# Side-chain changes in a minibinder against a BRCT domain-containing protein

The target is a BRCT domain-containing protein from Bilophila.

Target sequence: MHEQQTISREDPMFDHVESIDFSATFCFTGEFAFGDRKACEQATAQLGATVKPRPVKTGKCYVVVGTLSNPQWRSKSSGSKIDGAIASRAAGCKTFIIYEDDWAEALLDCQKARGIQPAPRFAPPRPVKNVYFLMPPQDLPTLRLAIENAGAKVRARFSPNVDCLVVPDGVSLTEEGLYCFPNVGPDTVGGLLDAVSDGRAVGEETFRECFI

Starting binder sequence: MVRLFTMSFEKSDIYLARLIDGDQVAWIWVKKTRDGIKYSISGNPDERLARIIRRVLREMLEAQ

Here is the predicted structure of the unmutated complex.
Amino acid sequence: MHEQQTISREDPMFDHVESIDFSATFCFTGEFAFGDRKACEQATAQLGATVKPRPVKTGKCYVVVGTLSNPQWRSKSSGSKIDGAIASRAAGCKTFIIYEDDWAEALLDCQKARGIQPAPRFAPPRPVKNVYFLMPPQDLPTLRLAIENAGAKVRARFSPNVDCLVVPDGVSLTEEGLYCFPNVGPDTVGGLLDAVSDGRAVGEETFRECFI
Amino acid sequence: MVRLFTMSFEKSDIYLARLIDGDQVAWIWVKKTRDGIKYSISGNPDERLARIIRRVLREMLEAQ
């Protein structure tokens, strides 16, 4: 059980500013829900902002901390940027440490006010052509029709070409957990683990809701 | 630790996203049907994850 996985907006390091000045300098650190770091930087620069890899000490500087950041993902570089920003703020620099969501809301408001369409923030989704059920349900024929109407095929055997691995809910997706299923053996378990690692696994309840 | 995985079923305009953050799992699905758009947000996300989910949902809805 992991209690401290992401940075809280309520962390005392954050400044809660009334407005965000998009003519200032911005530095992005951590992991972002908005998109990858380049997407954050590009969207901000589009509004006229200066983007730097590190906080600056001259002029107004916003250090935006990604909402998906966690202690294990804070590189020495990410932690160093935050510590440096705290020191600059304490020394009287116009340095503001702000939570990603506050930046993202201000960004969207500014884009709408200027008539700028927001840039896409995420990589394109994986197209699903091949679906495999780790434990085929009794109503598979009904689900198969719905899946085929959606442009995919249900495969009877696992292969590396499976795009969507449907697993029963509450199942451990470790090697040991996978061996609990009668259709898993030494020649398939590695590929199943790869599919889990690649984010291709989905719980059966969630999957079914897409096709009701 | 936070991972975002997204999938699409192109012929039915069905999109599925899953966010994993330690013990927390949240998902979104969006589908365009003859009768309009249907969607769901599941899990019990805190306010931070809920904002992430809303942006993912917004982007899925604006993909067309």
């Amino acid at each position: 059980m992991h209690e401290q996985q992401t940075i809280s907006r309520e962390d005392p390091m954050f400044d809660h500013v009334e407005s965000i000045d998009f003519s200032a300098t911005f530095c992005f650190t951590g992991e972002f829900a908005f998109g990858d770091r380049k997407a954050c930087e590009q969207a901000t620069a589009q509004l006229g902002a200066t983007v730097k890899p590190r906080p600056v000490k001259t002029g107004k500087c916003y250090v935006v901390v990604g909402t998906l950041s966690n202690p294990q993902w804070r590189s020495k570089s990410s932690g160093s940027k935050i510590d440096g920003a705290i020191a600059s703020r304490a020394a009287g620099c116009k340095t503001f440490i702000i939570y990603e969501d506050d930046w993202a809301e201000a960004l969207l408001d500014c884009q709408k006010a200027r008539g700028i369409q927001p840039a896409p923030r995420f990589a394109p989704p994986r197209p699903v052509k091949n679906v495999y059920f780790l434990m085929p349900p009794q109503d598979l024929p009904t689900l198969r029709l719905a899946i085929e109407n959606a442009g995919a095929k249900v495969r009877a055997r696992f292969s590396p070409n499976v795009d969507c691995l449907v697993v029963p809910d509450g199942v451990s997706l470790t090697e040991e957990g996978l061996y609990c299923f009668p259709n898993v053996g030494p020649d398939t378990v590695g590929g199943l683990l790869d599919a889990v690692s690649d984010g291709r696994a989905v719980g059966e309840e969630t999957f079914r809701e897409c096709f009701i | 630790m936070v991972r975002l995985f997204t999938m699409s079923f192109e012929k039915s305009d069905i999109y599925l996203a899953r966010l994993i953050d330690g013990d927390q799992v949240a998902w979104i699905w969006v589908k365009k049907t003859r009768d309009g758009i249907k969607y769901s947000i599941s899990g019990n996300p805190d306010e931070r994850l809920a904002r992430i989910i809303r942006r993912v949902l917004r982007e899925m809805l604006e993909a067309q």

All structures and outcomes here come from computation, and none has been measured in an experiment.

## Round 1: G22S

By the model's reckoning, the G22S variant is a weaker binder than the starting design, which remains the incumbent. Binder G22 sits in a loop with no steady target contact, and the variant cannot be placed reliably, so contacts do not explain the loss. The loop may need a backbone shape that glycine adopts more easily than serine.

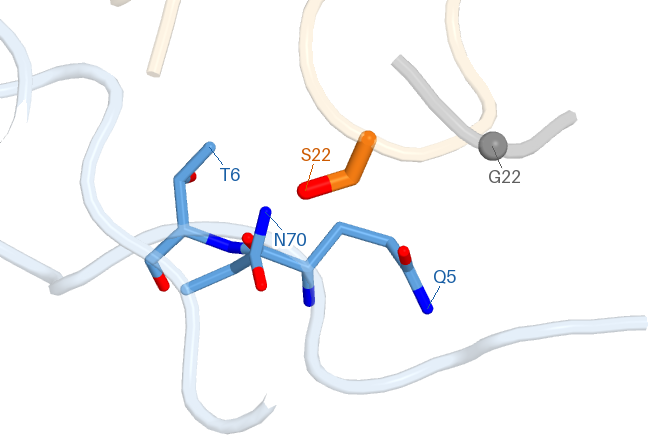
G22S laid onto the earlier pose, with the old residue in gray, the new one in orange and target Q5, T6 and N70 in blue. Each close-up shows one of several predicted models, with close polar atoms joined by dashes; the discussion ignores those that don't recur across predictions.

## Round 2: F5T and T6W

The variant with F5T and T6W is expected to bind on par with the incumbent, which stays. In the binder's first strand, F5 rests against target D198 and G199, whereas T5 touches G199 and hydrogen-bonds to its backbone. W6 keeps threonine's contact with target P125 and backbone pairing with R126, and also reaches A123 and P124. Meanwhile binder M7 loses target R200, so gains and losses may cancel.

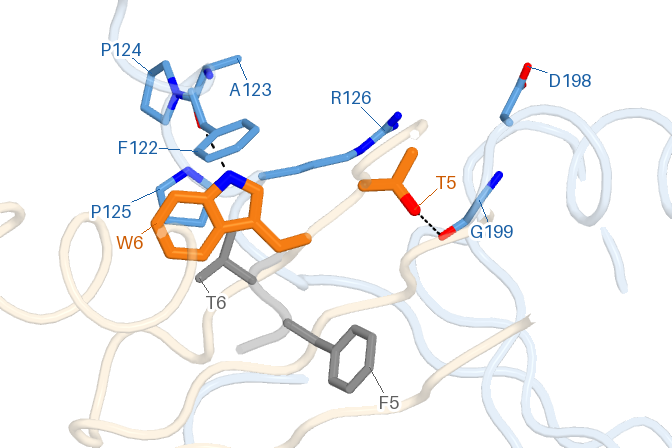
F5T and T6W beside target F122 to R126, D198 and G199.

## Round 3: I14W

In terms of predicted binding, I14W is a large step backward from the incumbent and is dropped. I14, in the binder's second strand, lies against the hydrophobic target residues C210 and F211. The variant has no trustworthy pose, but tryptophan is plausibly too bulky for this spot.

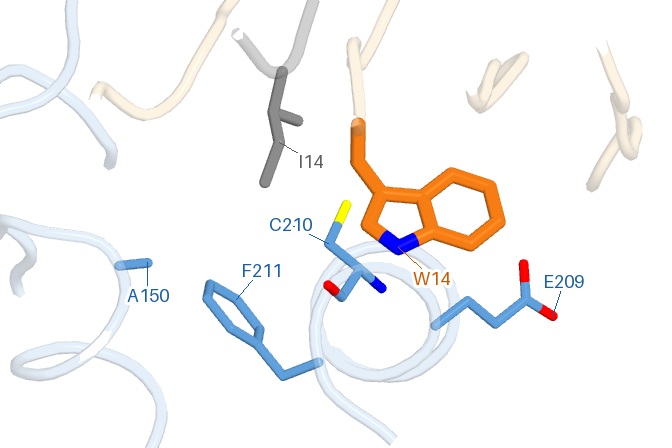
I14W with target A150, E209, C210 and F211.

## Round 4: I14M and K31I

According to the prediction, I14M and K31I together make the binder worse at holding the target, and neither is kept. Binder I14 normally meets target C210 and F211, while K31, in the binder's third strand, hydrogen-bonds to the backbone of target E209 and C210. An isoleucine side chain cannot make those bonds. Still, the variant's placement is uncertain, and the loss cannot be assigned to either change alone.

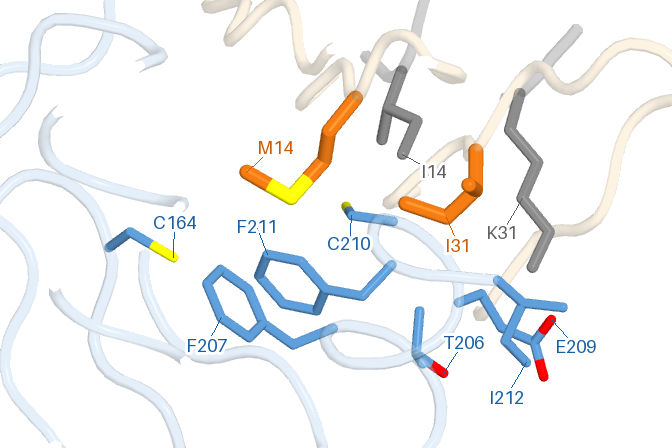
I14M and K31I near target C164, T206, F207 and E209 to I212.

## Round 5: K31E

By the model's reckoning, the K31E variant is a far weaker binder, so the incumbent stands. No dependable pose emerges, but the old contacts suggest a reason. Binder K31 offers a positive hydrogen-bond donor to the backbone carbonyls of target E209 and C210, near the end of a helix. Glutamate cannot donate, and its negative charge would suit those oxygens poorly.

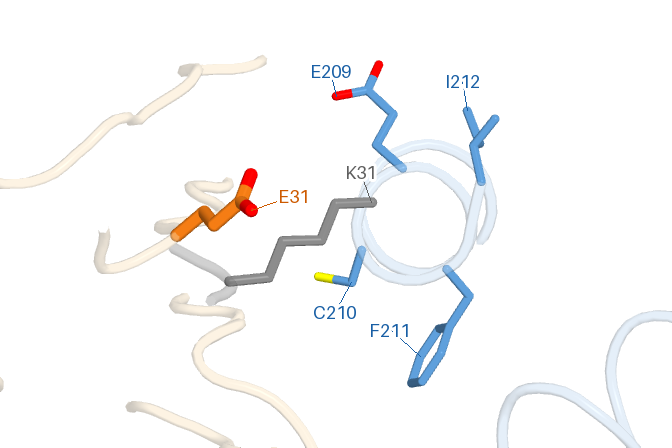
K31E laid onto the earlier pose, beside target E209 to I212.

## Round 6: T6I and R18I

The variant with T6I and R18I is predicted to bind more strongly than the incumbent, and it takes over. Binder I6 meets target P125 and pairs with the R126 backbone, just as threonine does. In the binder's second strand, R18 only grazes target A201, whereas I18 settles against target R200.

Nearby, binder L16 gains target F207, and binder W27 gains target G203 and a hydrogen bond to the A201 backbone. Binder M7 and V56 lose target R200 and F122, respectively. A closer fit of the sheet may explain the gain, though neither change is tested alone.

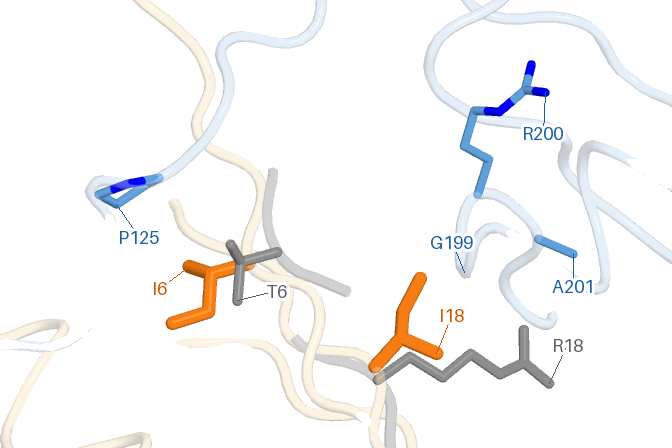
T6I and R18I, with the old binder laid onto the new pose, near target P125 and G199 to A201.

## Round 7: I6T and I53A

In terms of predicted binding, I6T with I53A is an improvement over the incumbent, and both carry forward. Restoring binder T6 preserves the contacts with target P125 and R126. Position 53, in the binder's helix, makes no lasting target contact as either residue.

The pose shifts: binder M7, S8 and I52 pick up target R200, P125 and L68, respectively, while binder L16, I18 and W29 let go of target F207, R200 and E3. The smaller alanine might let the helix settle differently, but its contribution is not isolated.

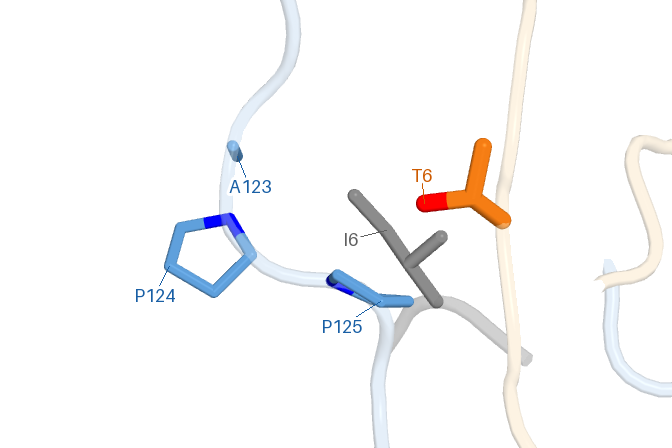
I6T beside target A123, P124 and P125.

## Round 8: K31Y

According to the prediction, K31Y makes the binder much worse at holding the target, so lysine stays. In the incumbent, K31 hydrogen-bonds to the backbone of target C210 and I212. Tyrosine merely leans on C210, and binder W29 loses its hydrogen bond and packing with target E209, although it gains F207. As with glutamate, the likely cost is the removal of a positive donor from the end of the target helix.

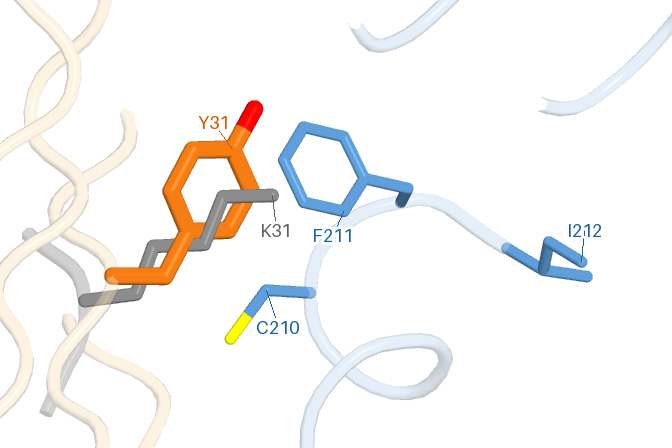
K31Y with target C210, F211 and I212.

## Round 9: R48S

By the model's reckoning, the R48S variant is about as good a binder as the incumbent, and it is not adopted. R48, in the binder's helix, lies against target Q4 and T6, while serine hydrogen-bonds to target T6 instead. That such different side chains serve about equally suggests that this position contributes little.

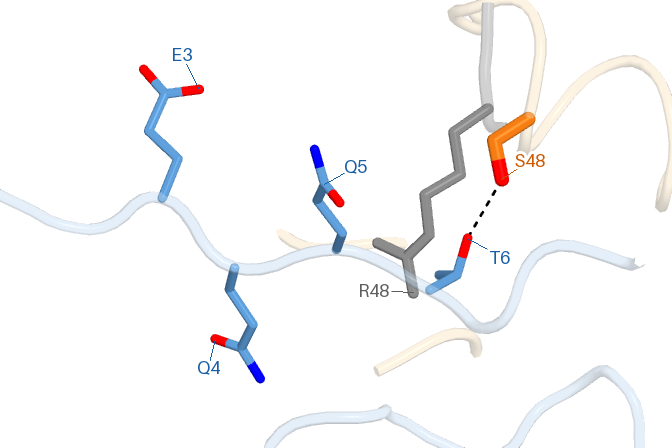
R48S beside target E3 to T6.

## Round 10: E10S

The E10S variant is expected to show far weaker binding than the incumbent and is set aside. E10 sits in the loop after the binder's first strand and touches target P127. The variant yields no reliable complex, and that modest contact does not explain so large a drop.

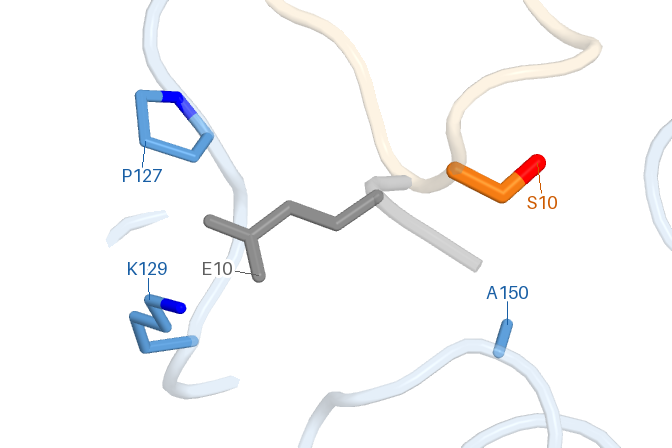
E10S laid onto the earlier pose, near target P127, K129 and A150.

## Round 11: F9P

In terms of expected binding, F9P is a major step backward, and the incumbent stays. F9, in the binder's first strand, fills a hydrophobic patch formed by target V128, A150, A152, F207 and F211. Where the variant would sit is unclear. Proline removes the aromatic ring and lacks a backbone NH, so it probably both vacates the patch and distorts the strand.

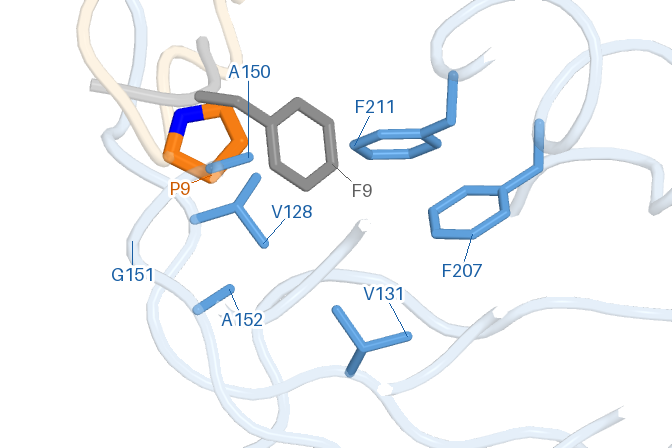
F9P laid onto the earlier pose, among target V128, V131, A150 to A152, F207 and F211.

## Round 12: M7Y and W27V

According to the prediction, M7Y with W27V makes the binder far worse at holding the target, and both are discarded. M7, in the binder's first strand, nestles among target V128, C164 and R200. W27, in its third strand, covers target V202, G203 and T206 and hydrogen-bonds to the A201 backbone.

Tyrosine may crowd the methionine site, and valine offers neither tryptophan's broad face nor its ring NH. With paired changes and no credible pose, either or both could be responsible.

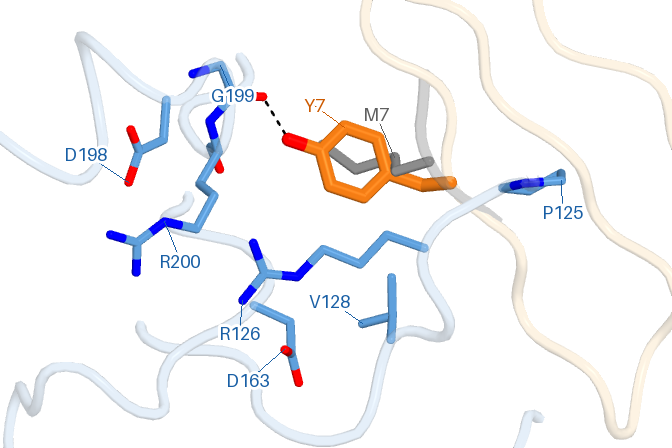
M7Y near target P125, R126, V128, D163 and D198 to R200.

## Round 13: I14L

By the model's reckoning, the I14L variant is a stronger binder and becomes the incumbent. Leucine touches target C210 and F211, as isoleucine does. Elsewhere, binder E62 gains a salt bridge to target K112, and binder F9 loses target F207. The local contacts do not explain the gain, but leucine's different branching may fit better without adding the bulk of tryptophan.

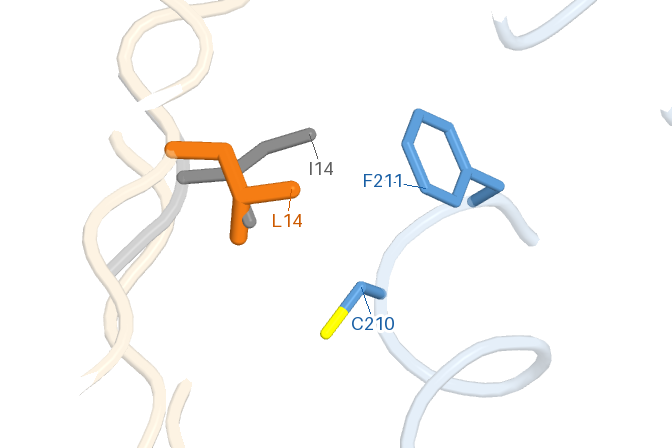
I14L against target C210 and F211.

## Round 14: F9I

The F9I variant is predicted to bind much more weakly than the incumbent, so phenylalanine stays. Isoleucine still meets target V128, A150 and F211 but no longer reaches V131 or A152. Binder M7, E10 and S12 also lose target C164, P127 and A150, respectively. Taken with F9P, this suggests that the patch needs the reach and flat shape of the ring as well as hydrophobicity.

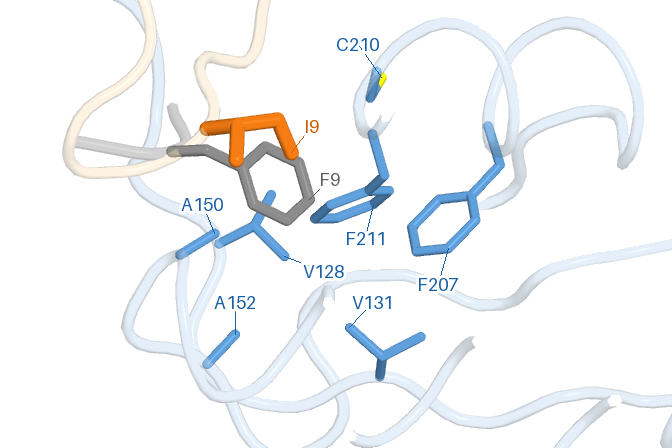
F9I among target V128, V131, A150, A152, F207, C210 and F211.

## Round 15: I18T

In terms of predicted binding, I18T is an improvement over the incumbent and is kept. Binder I18 only brushes target G199 and A201, whereas threonine sits against G199 and hydrogen-bonds to its backbone. Binder M7 and W27 gain packing with target R126 and A201, respectively, while binder E10 and Y15 lose target P127 and P125. A short polar side chain seems to suit this exposed loop backbone better than a loosely placed hydrocarbon.

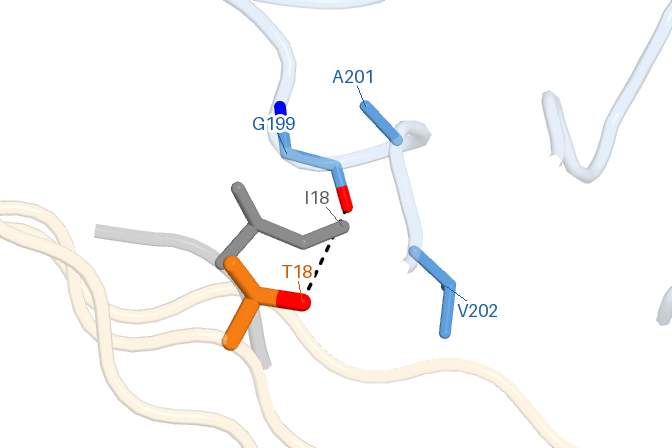
I18T beside target G199, A201 and V202.

## What this target wants from a binder

The design from round 15 is the best overall. It differs from the start by I14L, R18T and I53A, and its predicted binding is far better.

Final binder sequence: MVRLFTMSFEKSDLYLATLIDGDQVAWIWVKKTRDGIKYSISGNPDERLARIARRVLREMLEAQ

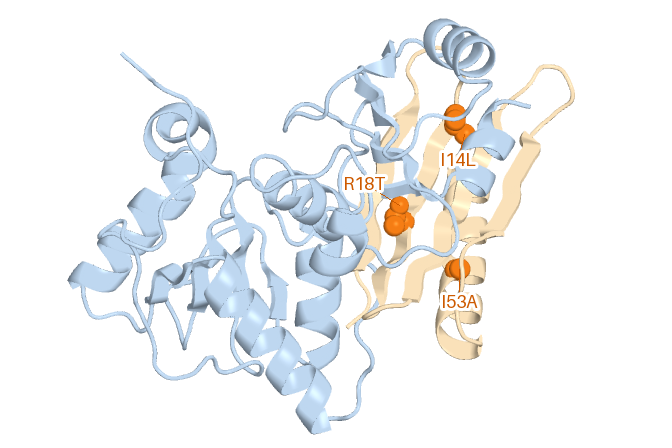
The whole final complex, with the target in pale blue, the binder in pale orange and the side chains that differ from the start as orange spheres.

The predictions favor a binder whose first strand pairs, through the backbone of T6 and S8, with target R126 and V128. On that strand they favor phenylalanine at position 9, reaching the patch around target V128, A150, A152 and F211. Binder M7 and W27 also appear worth keeping, although they are only tested together.

At the target helix carrying C210 and F211, the predictions favor leucine at binder position 14 for packing and lysine at 31 for hydrogen bonding to the backbone. At binder position 18 they favor threonine, whose hydroxyl can meet the backbone of target G199. Binder positions 5, 6 and 48 look more tolerant, and alanine at 53 is favored only as part of a paired change.

The binder changes to avoid, by these predictions, are proline or isoleucine at 9, tryptophan at 14, and glutamate or tyrosine at 31. Serine in place of loop residues E10 or G22 is also disfavored, for reasons the contacts leave open.